# Side-chain swaps in a minibinder against a WXG100 protein

The target was a WXG100 family type VII secretion target from Lapillicoccus, possibly one domain of the full protein. The site lay mostly along its helices, with a few loop residues at the edges.

Target sequence: MGVFAKGMDPAVIDASGDKFNQFKTELIDIANAVTSTVQTIHSNWEGTDASQFVSDWNGKKAQVTAAADTLGQLGQKLKSNAQQQQSTSAG

The starting binder had 71 residues, with two helices joined by a loop: TIEELKKNFEQMTKIFDAMKEEADSDSPDEEVEEAIVEHGVANATEIAAEIKSMYRFFAKLMEKREKEKKK

Predicted structure:
Amino acid sequence: MGVFAKGMDPAVIDASGDKFNQFKTELIDIANAVTSTVQTIHSNWEGTDASQFVSDWNGKKAQVTAAADTLGQLGQKLKSNAQQQQSTSAG
Amino acid sequence: TIEELKKNFEQMTKIFDAMKEEADSDSPDEEVEEAIVEHGVANATEIAAEIKSMYRFFAKLMEKREKEKKK
């Protein structure tokens, strides 16, 4: 019970949720920046190697987006748990 | 432009490393840690490895590009 109070602090859980949401946002922003840079390089770079790199990145971008979505779900779950515990405690 | 792509890949790798560090060293809840292992950490580790492979592949393309520019 005493250990639960330290490990189950709603404020700490909510802060972790915010961190994971921040990671999601940063991953999406960087993925978009990489996509734009890749497209620019492809416009100035001809050949099968350039086309293959673009194709490979598109596949990896999907995986990065999936990871970002997972982080967002985790962050929302953490914030929801913190809010639920806070409501239970307060009321 | 190529320099920017390298920078972006490096930043992406840093974010995945920070995500893994948050999951491993600062876990406010055992249930959260379990979820991170199942969905977040495993996924992040795999993506980090794939991004390193993408960067390695990109470095090869840059080297080939450099040879063509010398012509």

Nothing was measured in a lab: both the structures and the effects of the swaps came from a prediction model. A script chose the swaps, always applying them to the running best.

## F16N, L61M and R65H

Once F16N, L61M and R65H were introduced, the predicted interaction remained about the same. Neither this design nor the start could be placed reliably on the target, so there were no contacts to compare. The start remained the running best.

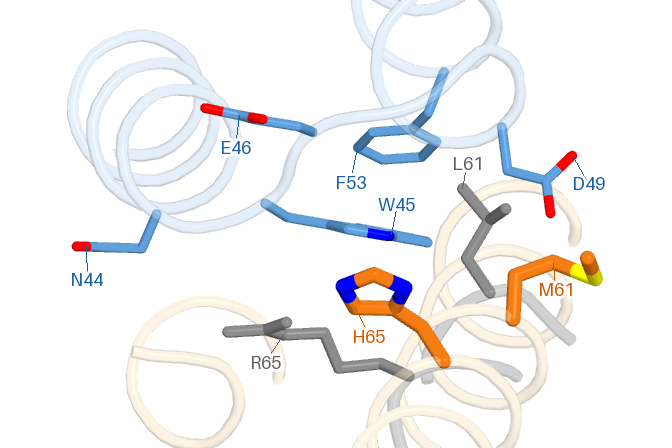
L61M and R65H near target N44, W45, E46, D49 and F53, with old side chains gray, new ones orange and target residues blue. Each close-up shows one of several predicted models, with close polar atoms joined by dashes; a bond that most other predictions lack is treated as absent in the text.

## T1S, N8D, I47L and R65H

The binder bearing T1S, N8D, I47L and R65H was predicted to stick better than the running best, and it now had a defined pose. On the first helix, S1 grazed target T37 and I41, and D8 lay against target V34. On the second, L47 met target Q63 and V64, and H65 rested on target W45. Leucine branches farther from the backbone than isoleucine and may have fitted more easily, but no swap was isolated. All four were carried forward.

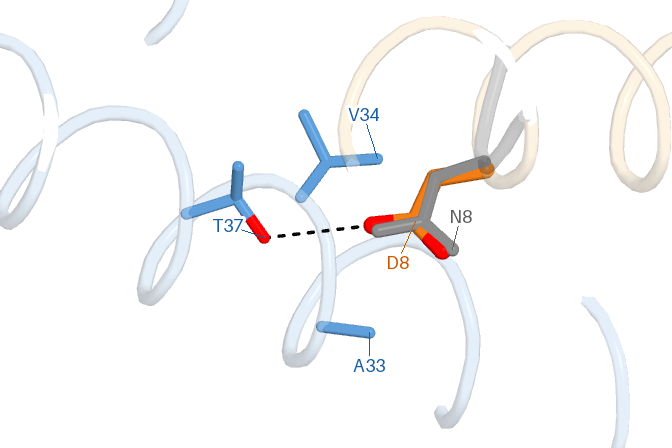
N8D beside target A33, V34 and T37.

## I15V, M19I and E30D

Basically, I15V, M19I and E30D pushed predicted binding upward. In the first helix, the smaller V15 kept target F23, E26 and L27 but let go of I30. I19 touched target F23 and L71, as methionine had, and loop position 30 had no lasting contact either way. Binder H65 gained a hydrogen bond to the backbone of target N44. These modest shifts did not clearly explain the gain. All three swaps were kept.

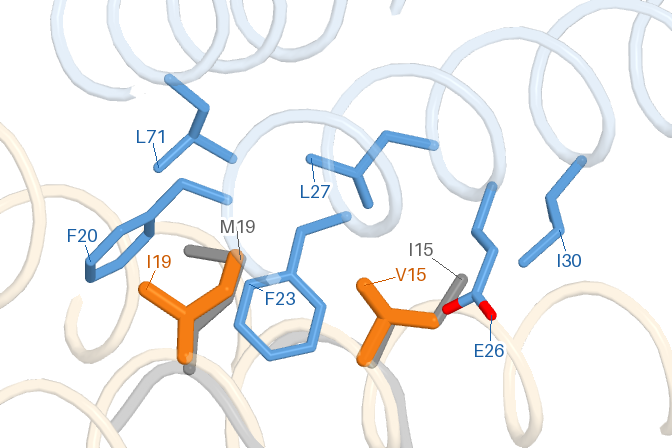
I15V and M19I among target F20, F23, E26, L27, I30 and L71.

## L5W, V15W and E50Q

Our model estimated that L5W, V15W and E50Q greatly diminished binding, and the pose became uncertain. Previously, binder L5 had touched target T37, V15 had sat on target F23, E26 and L27, and E50 had formed a salt bridge with target K60. Glutamine removed the charge that bridge needed, and two tryptophans may have been hard to accommodate together. The design was dropped.

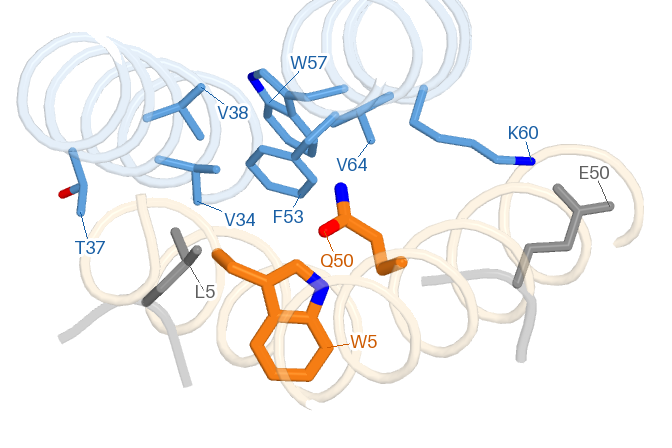
L5W and E50Q overlaid on the earlier pose, with target V34, T37, V38, F53, W57, K60 and V64.

## S1A, L5F and E50L

It seemed from the prediction that the S1A, L5F and E50L variant bound less strongly than the running best. Again no reliable pose emerged. Binder S1 had only skimmed target T37 and I41, so suspicion fell on what this design shared with the previous one: a ring at binder position 5 and no acid facing target K60. The two effects could not be separated, and nothing was kept.

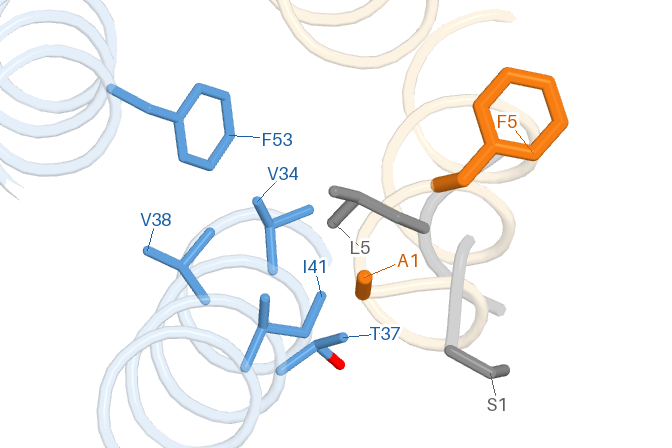
L5F and S1A overlaid on the earlier pose, with target V34, T37, V38, I41 and F53.

## D26V and I36L

Once D26V and I36L were introduced, the modelled interaction strengthened. The loop aspartate had had no regular partner, whereas V26 settled onto target F20 and L78, plausibly covering an oily patch ill suited to a charge. In the second helix, L36 kept target L74 and traded F20 for Q73 and K77.

Binder D30 also formed a salt bridge with target K77, E33 leaned on that lysine, and E22 reached target S16, although the bond from H65 to target N44 disappeared. The pair entered the running best.

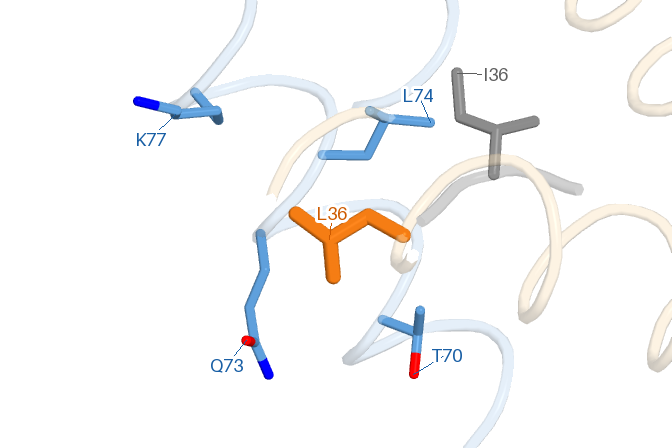
I36L beside target T70, Q73, L74 and K77, with the old binder overlaid on the new pose.

## V15H, P28I and F58S

The binder bearing V15H, P28I and F58S was predicted to stick far worse than the running best. H15 hydrogen-bonded to target E26 and reached I30, but left F23. In the second helix, F58 had covered target W45 and F53, while the small, polar serine reached only F53. Loop residue I28 merely brushed target L78, and the bridge from binder D30 to target K77 broke. Poorer coverage of the target's aromatic rings was a plausible cause, and the design was discarded.

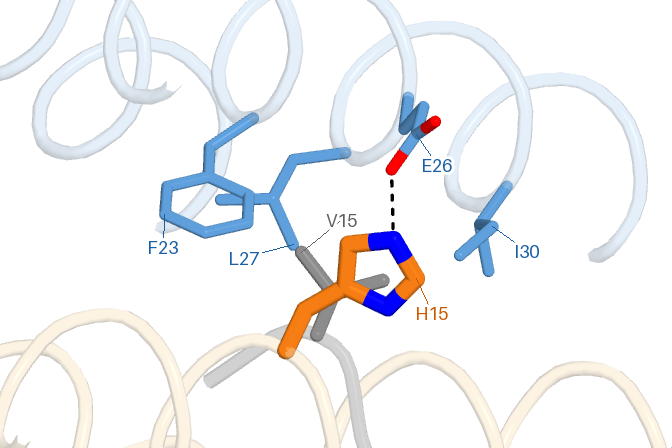
V15H with target F23, E26, L27 and I30.

## A23V, S27E and P28I

Basically, A23V, S27E and P28I pushed predicted binding downward. V23, in the first helix, sat more firmly on target F20 than alanine had, and the previously unengaged loop positions 27 and 28 grazed target K6. However, binder D30 and E33 lost their hold on target K77, and E22 left target S16. Both designs with P28I had broken the K77 bridge, suggesting that the rigid proline helped position the loop. None of the swaps stayed.

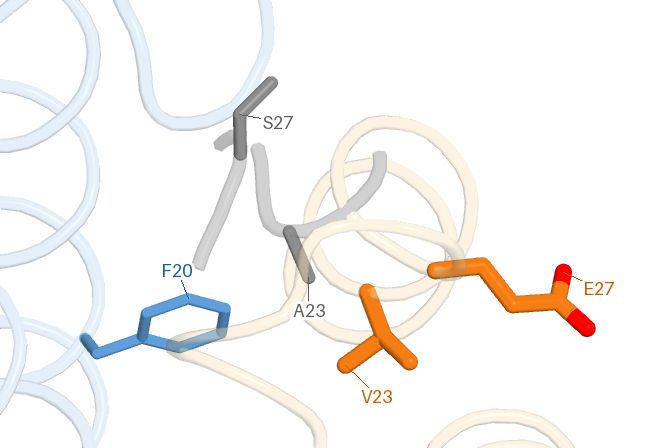
S27E and A23V with target F20, the old binder overlaid on the new pose.

## D29G and L61K

Our model estimated that D29G and L61K left binding about unchanged. Glycine gave up the loop's faint contacts with target G2 and N81. K61, in the second helix, kept leucine's contacts with target W45 and D49 and added a salt bridge to D49. Lysine can do both because its charge tips a long hydrocarbon chain. With no net gain, the running best stood.

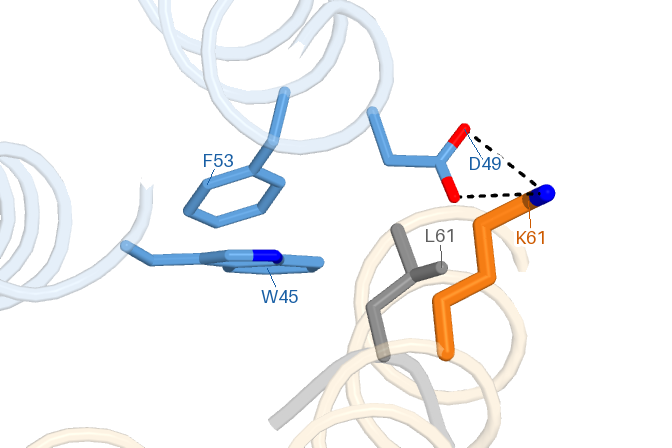
L61K beside target W45, D49 and F53.

## E33G

It seemed that the E33G variant bound about as strongly as the running best in the model. Early in the second helix, E33 had rested on target K77 and hydrogen-bonded to N81, whereas glycine only skimmed target L74 and K77. Those glutamate contacts were apparently dispensable. The swap was not adopted.

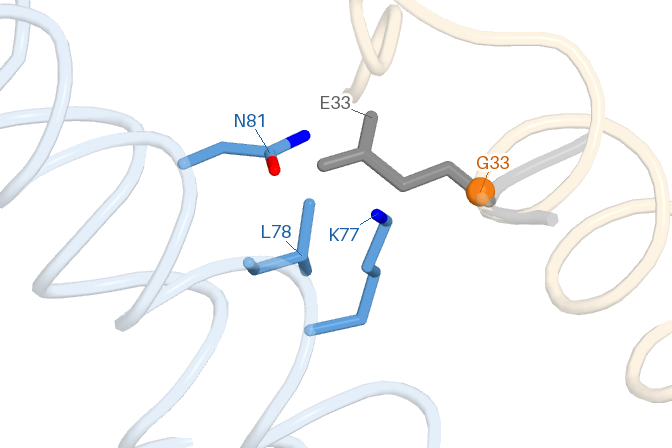
E33G near target K77, L78 and N81.

## E50D

Once E50D was introduced, the predicted interaction strengthened. Both acids, midway along the second helix, lay against target K60 and formed a salt bridge with it. Binder D8 gained a hydrogen bond to target T37, and N43 met target A67. Aspartate is one carbon shorter and may have let the helices sit closer while preserving the charge pair. This became the running best.

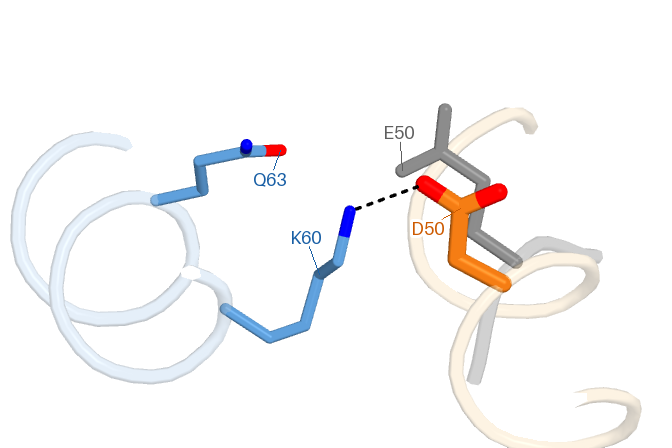
E50D with target K60 and Q63.

## S27V

The binder bearing S27V was predicted to stick worse than the running best. The loop serine had grazed target G7, and valine touched target K6 and M8 just as lightly, while binder N43 lost target A67. The contacts offered little explanation, and the design was set aside.

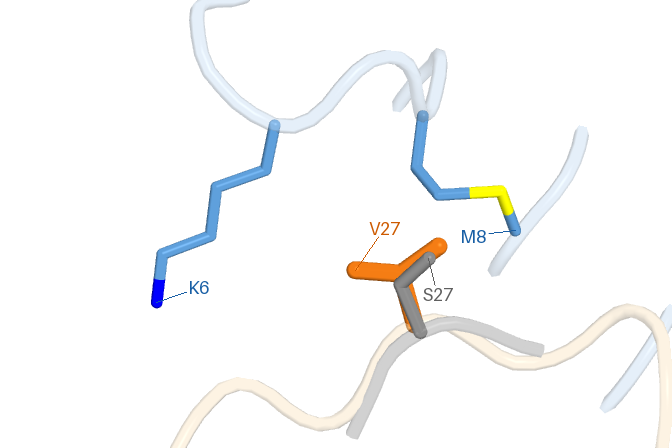
S27V near target K6 and M8.

## S27V and D29S

Basically, S27V with D29S pushed predicted binding sharply downward. V27 brushed target M8 instead of G7, and S29 lost the aspartate's light contacts with target N81 and Q85. Binder E22 lost a salt bridge and S25 a hydrogen bond, both to target K6, and D30 lost its bridge to target K77.

D29S appeared to deepen the drop seen with S27V. Since the design with D29G had held up, a disturbed loop was a likelier cause than the missing acid alone. Neither swap was kept.

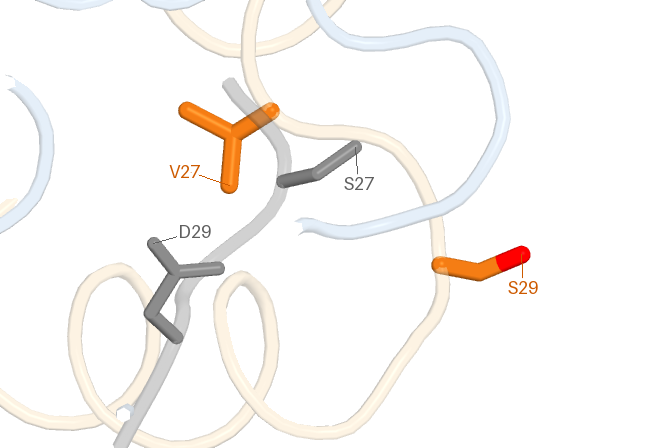
D29S and S27V, with the old binder overlaid on the new pose and no target residue close enough to draw.

## S27V, G40A and M62A

Our model estimated that S27V, G40A and M62A boosted binding. This time V27 packed against target A5. In the second helix, A40 added target L74 to glycine's light contacts with T70 and L71. A62 gave up methionine's contact with target I41 and only grazed W45. Meanwhile, binder I2 reached target W45, F9 met target F53 and A23 settled on target F20, though D8 lost its bond to target T37.

Because S27V alone had lowered the prediction, the gain presumably depended on one or both alanines. A40 may have steadied the helix, and A62 may have made room near target W45. All three were carried forward.

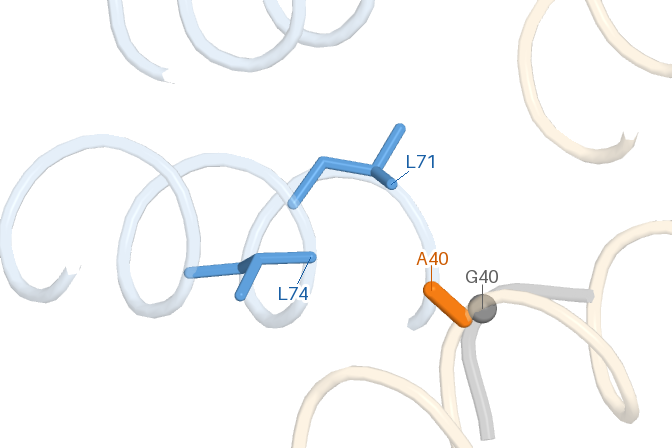
G40A beside target L71 and L74.

## L5T, V15Y, V37R and F58L

It seemed that the L5T, V15Y, V37R and F58L variant bound about as strongly as the running best in the prediction. T5 exchanged leucine's packing on target V34, T37, V38 and F53 for a hydrogen bond to T37. R37 loosened the contact with target L74, and L58 kept target F53 but lost I41 and W45.

Y15 retained target F23 and L27 and added E26 and I30, perhaps offsetting those losses. A large ring could evidently fit there, so bulk at position 15 alone did not explain the V15W and V15H designs. The running best was unchanged.

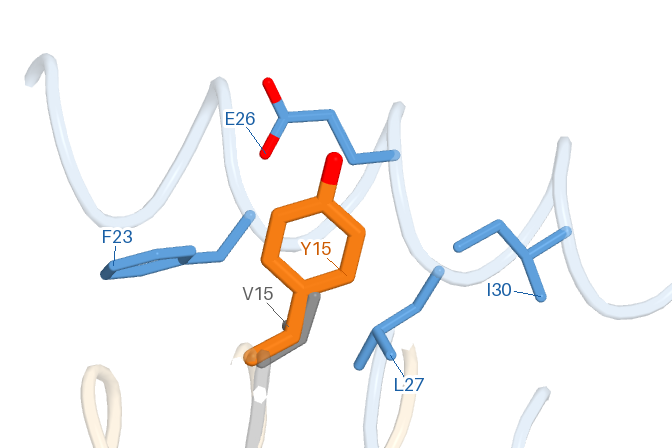
V15Y against target F23, E26, L27 and I30.

## F9I, A40W, F57V and F58E

Once F9I, A40W, F57V and F58E were introduced, the predicted interaction weakened. In the first helix, F9 had spanned target V34, F53 and W57, but isoleucine only brushed V34. In the second, V57 lost target Q52, and E58 traded target I41 and W45 for contact and a hydrogen bond with H42, keeping F53. W40 packed on target A67, T70 and L71 and bonded to the A67 backbone. Those additions apparently could not repay the loss of three phenylalanines, and the design was dropped.

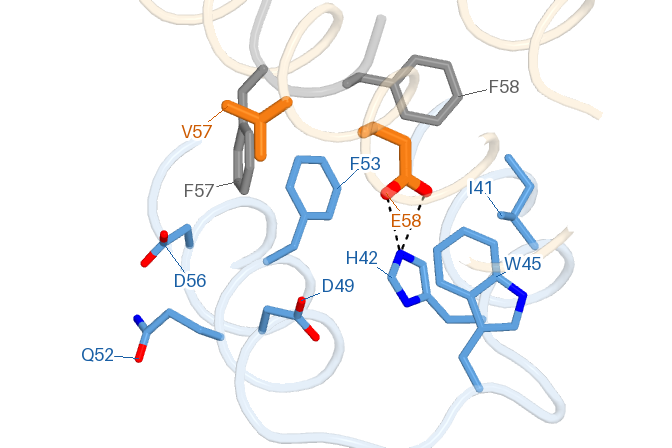
F58E and F57V with target I41, H42, W45, D49, Q52, F53 and D56.

## E4R, F57V and F58Y

The binder bearing E4R, F57V and F58Y was predicted to stick about as well as the running best. R4, like the glutamate before it, grazed target T37. V57 left target Q52 and only skimmed F53, but Y58 preserved the contacts with target I41, W45 and F53. Binder I2 and F9 slipped off target W45 and F53, respectively. F57V was tolerable here, which pointed to the other swaps in the previous design's decline. These swaps were not adopted.

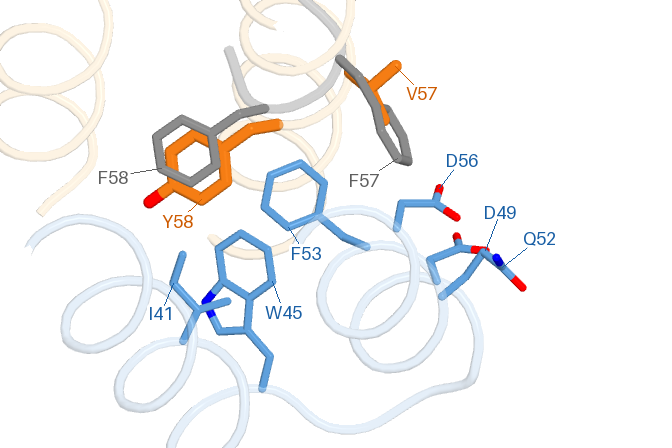
F58Y and F57V with target I41, W45, D49, Q52, F53 and D56.

## The overall best

The best design came from S27V, G40A and M62A, on top of T1S, N8D, I15V, M19I, D26V, E30D, I36L, I47L, E50D and R65H. It had a confidently modelled interface and was predicted to bind far better than the start.

Final sequence: SIEELKKDFEQMTKVFDAIKEEADSVVPDDEVEEALVEHAVANATELAADIKSMYRFFAKLAEKHEKEKKK

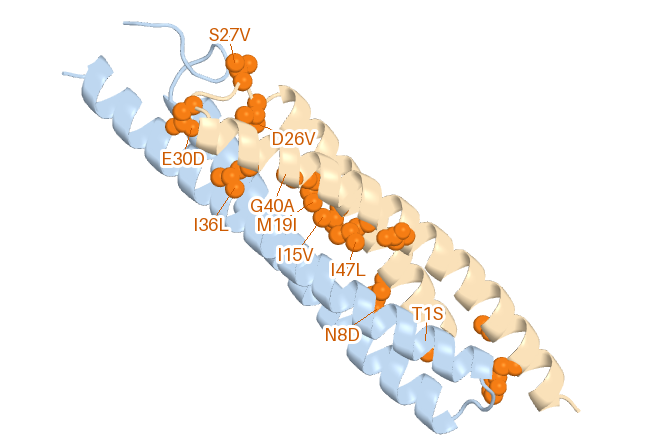
The final complex, with the target pale blue, the binder pale orange and side chains that differ from the start as orange spheres.

## What this target wants from a binder

The predictions favored hydrophobic coverage along both binder helices. Binder L5, F9 and M12 covered the target surface around V34, F53 and W57, while V15 and I19 covered target F23. Binder M54, F58 and L61 gathered around target F53, the last two also reaching W45. Designs with phenylalanine, tyrosine or leucine at 58 held up, whereas those with serine or glutamate fell. Binder V26 on target F20 and L78, L36 on target L74 and L47 on target V64 extended the coverage, and alanines at 40 and 62 were favored as a pair.

The predictions also favored acids facing the target's lysines: binder D50 at K60, D30 at K77, and E22 at K6 and K19. The clearest single-swap gain came from aspartate over glutamate at 50.

Designs fared worse in the model when they neutralized binder position 50, put a ring at 5, placed tryptophan or histidine at 15, or replaced P28 or F9. All those swaps came in groups, so they remained cautions rather than rules. Valine at 27 was favored only alongside the two alanines, which made the loop a place to judge each swap in context.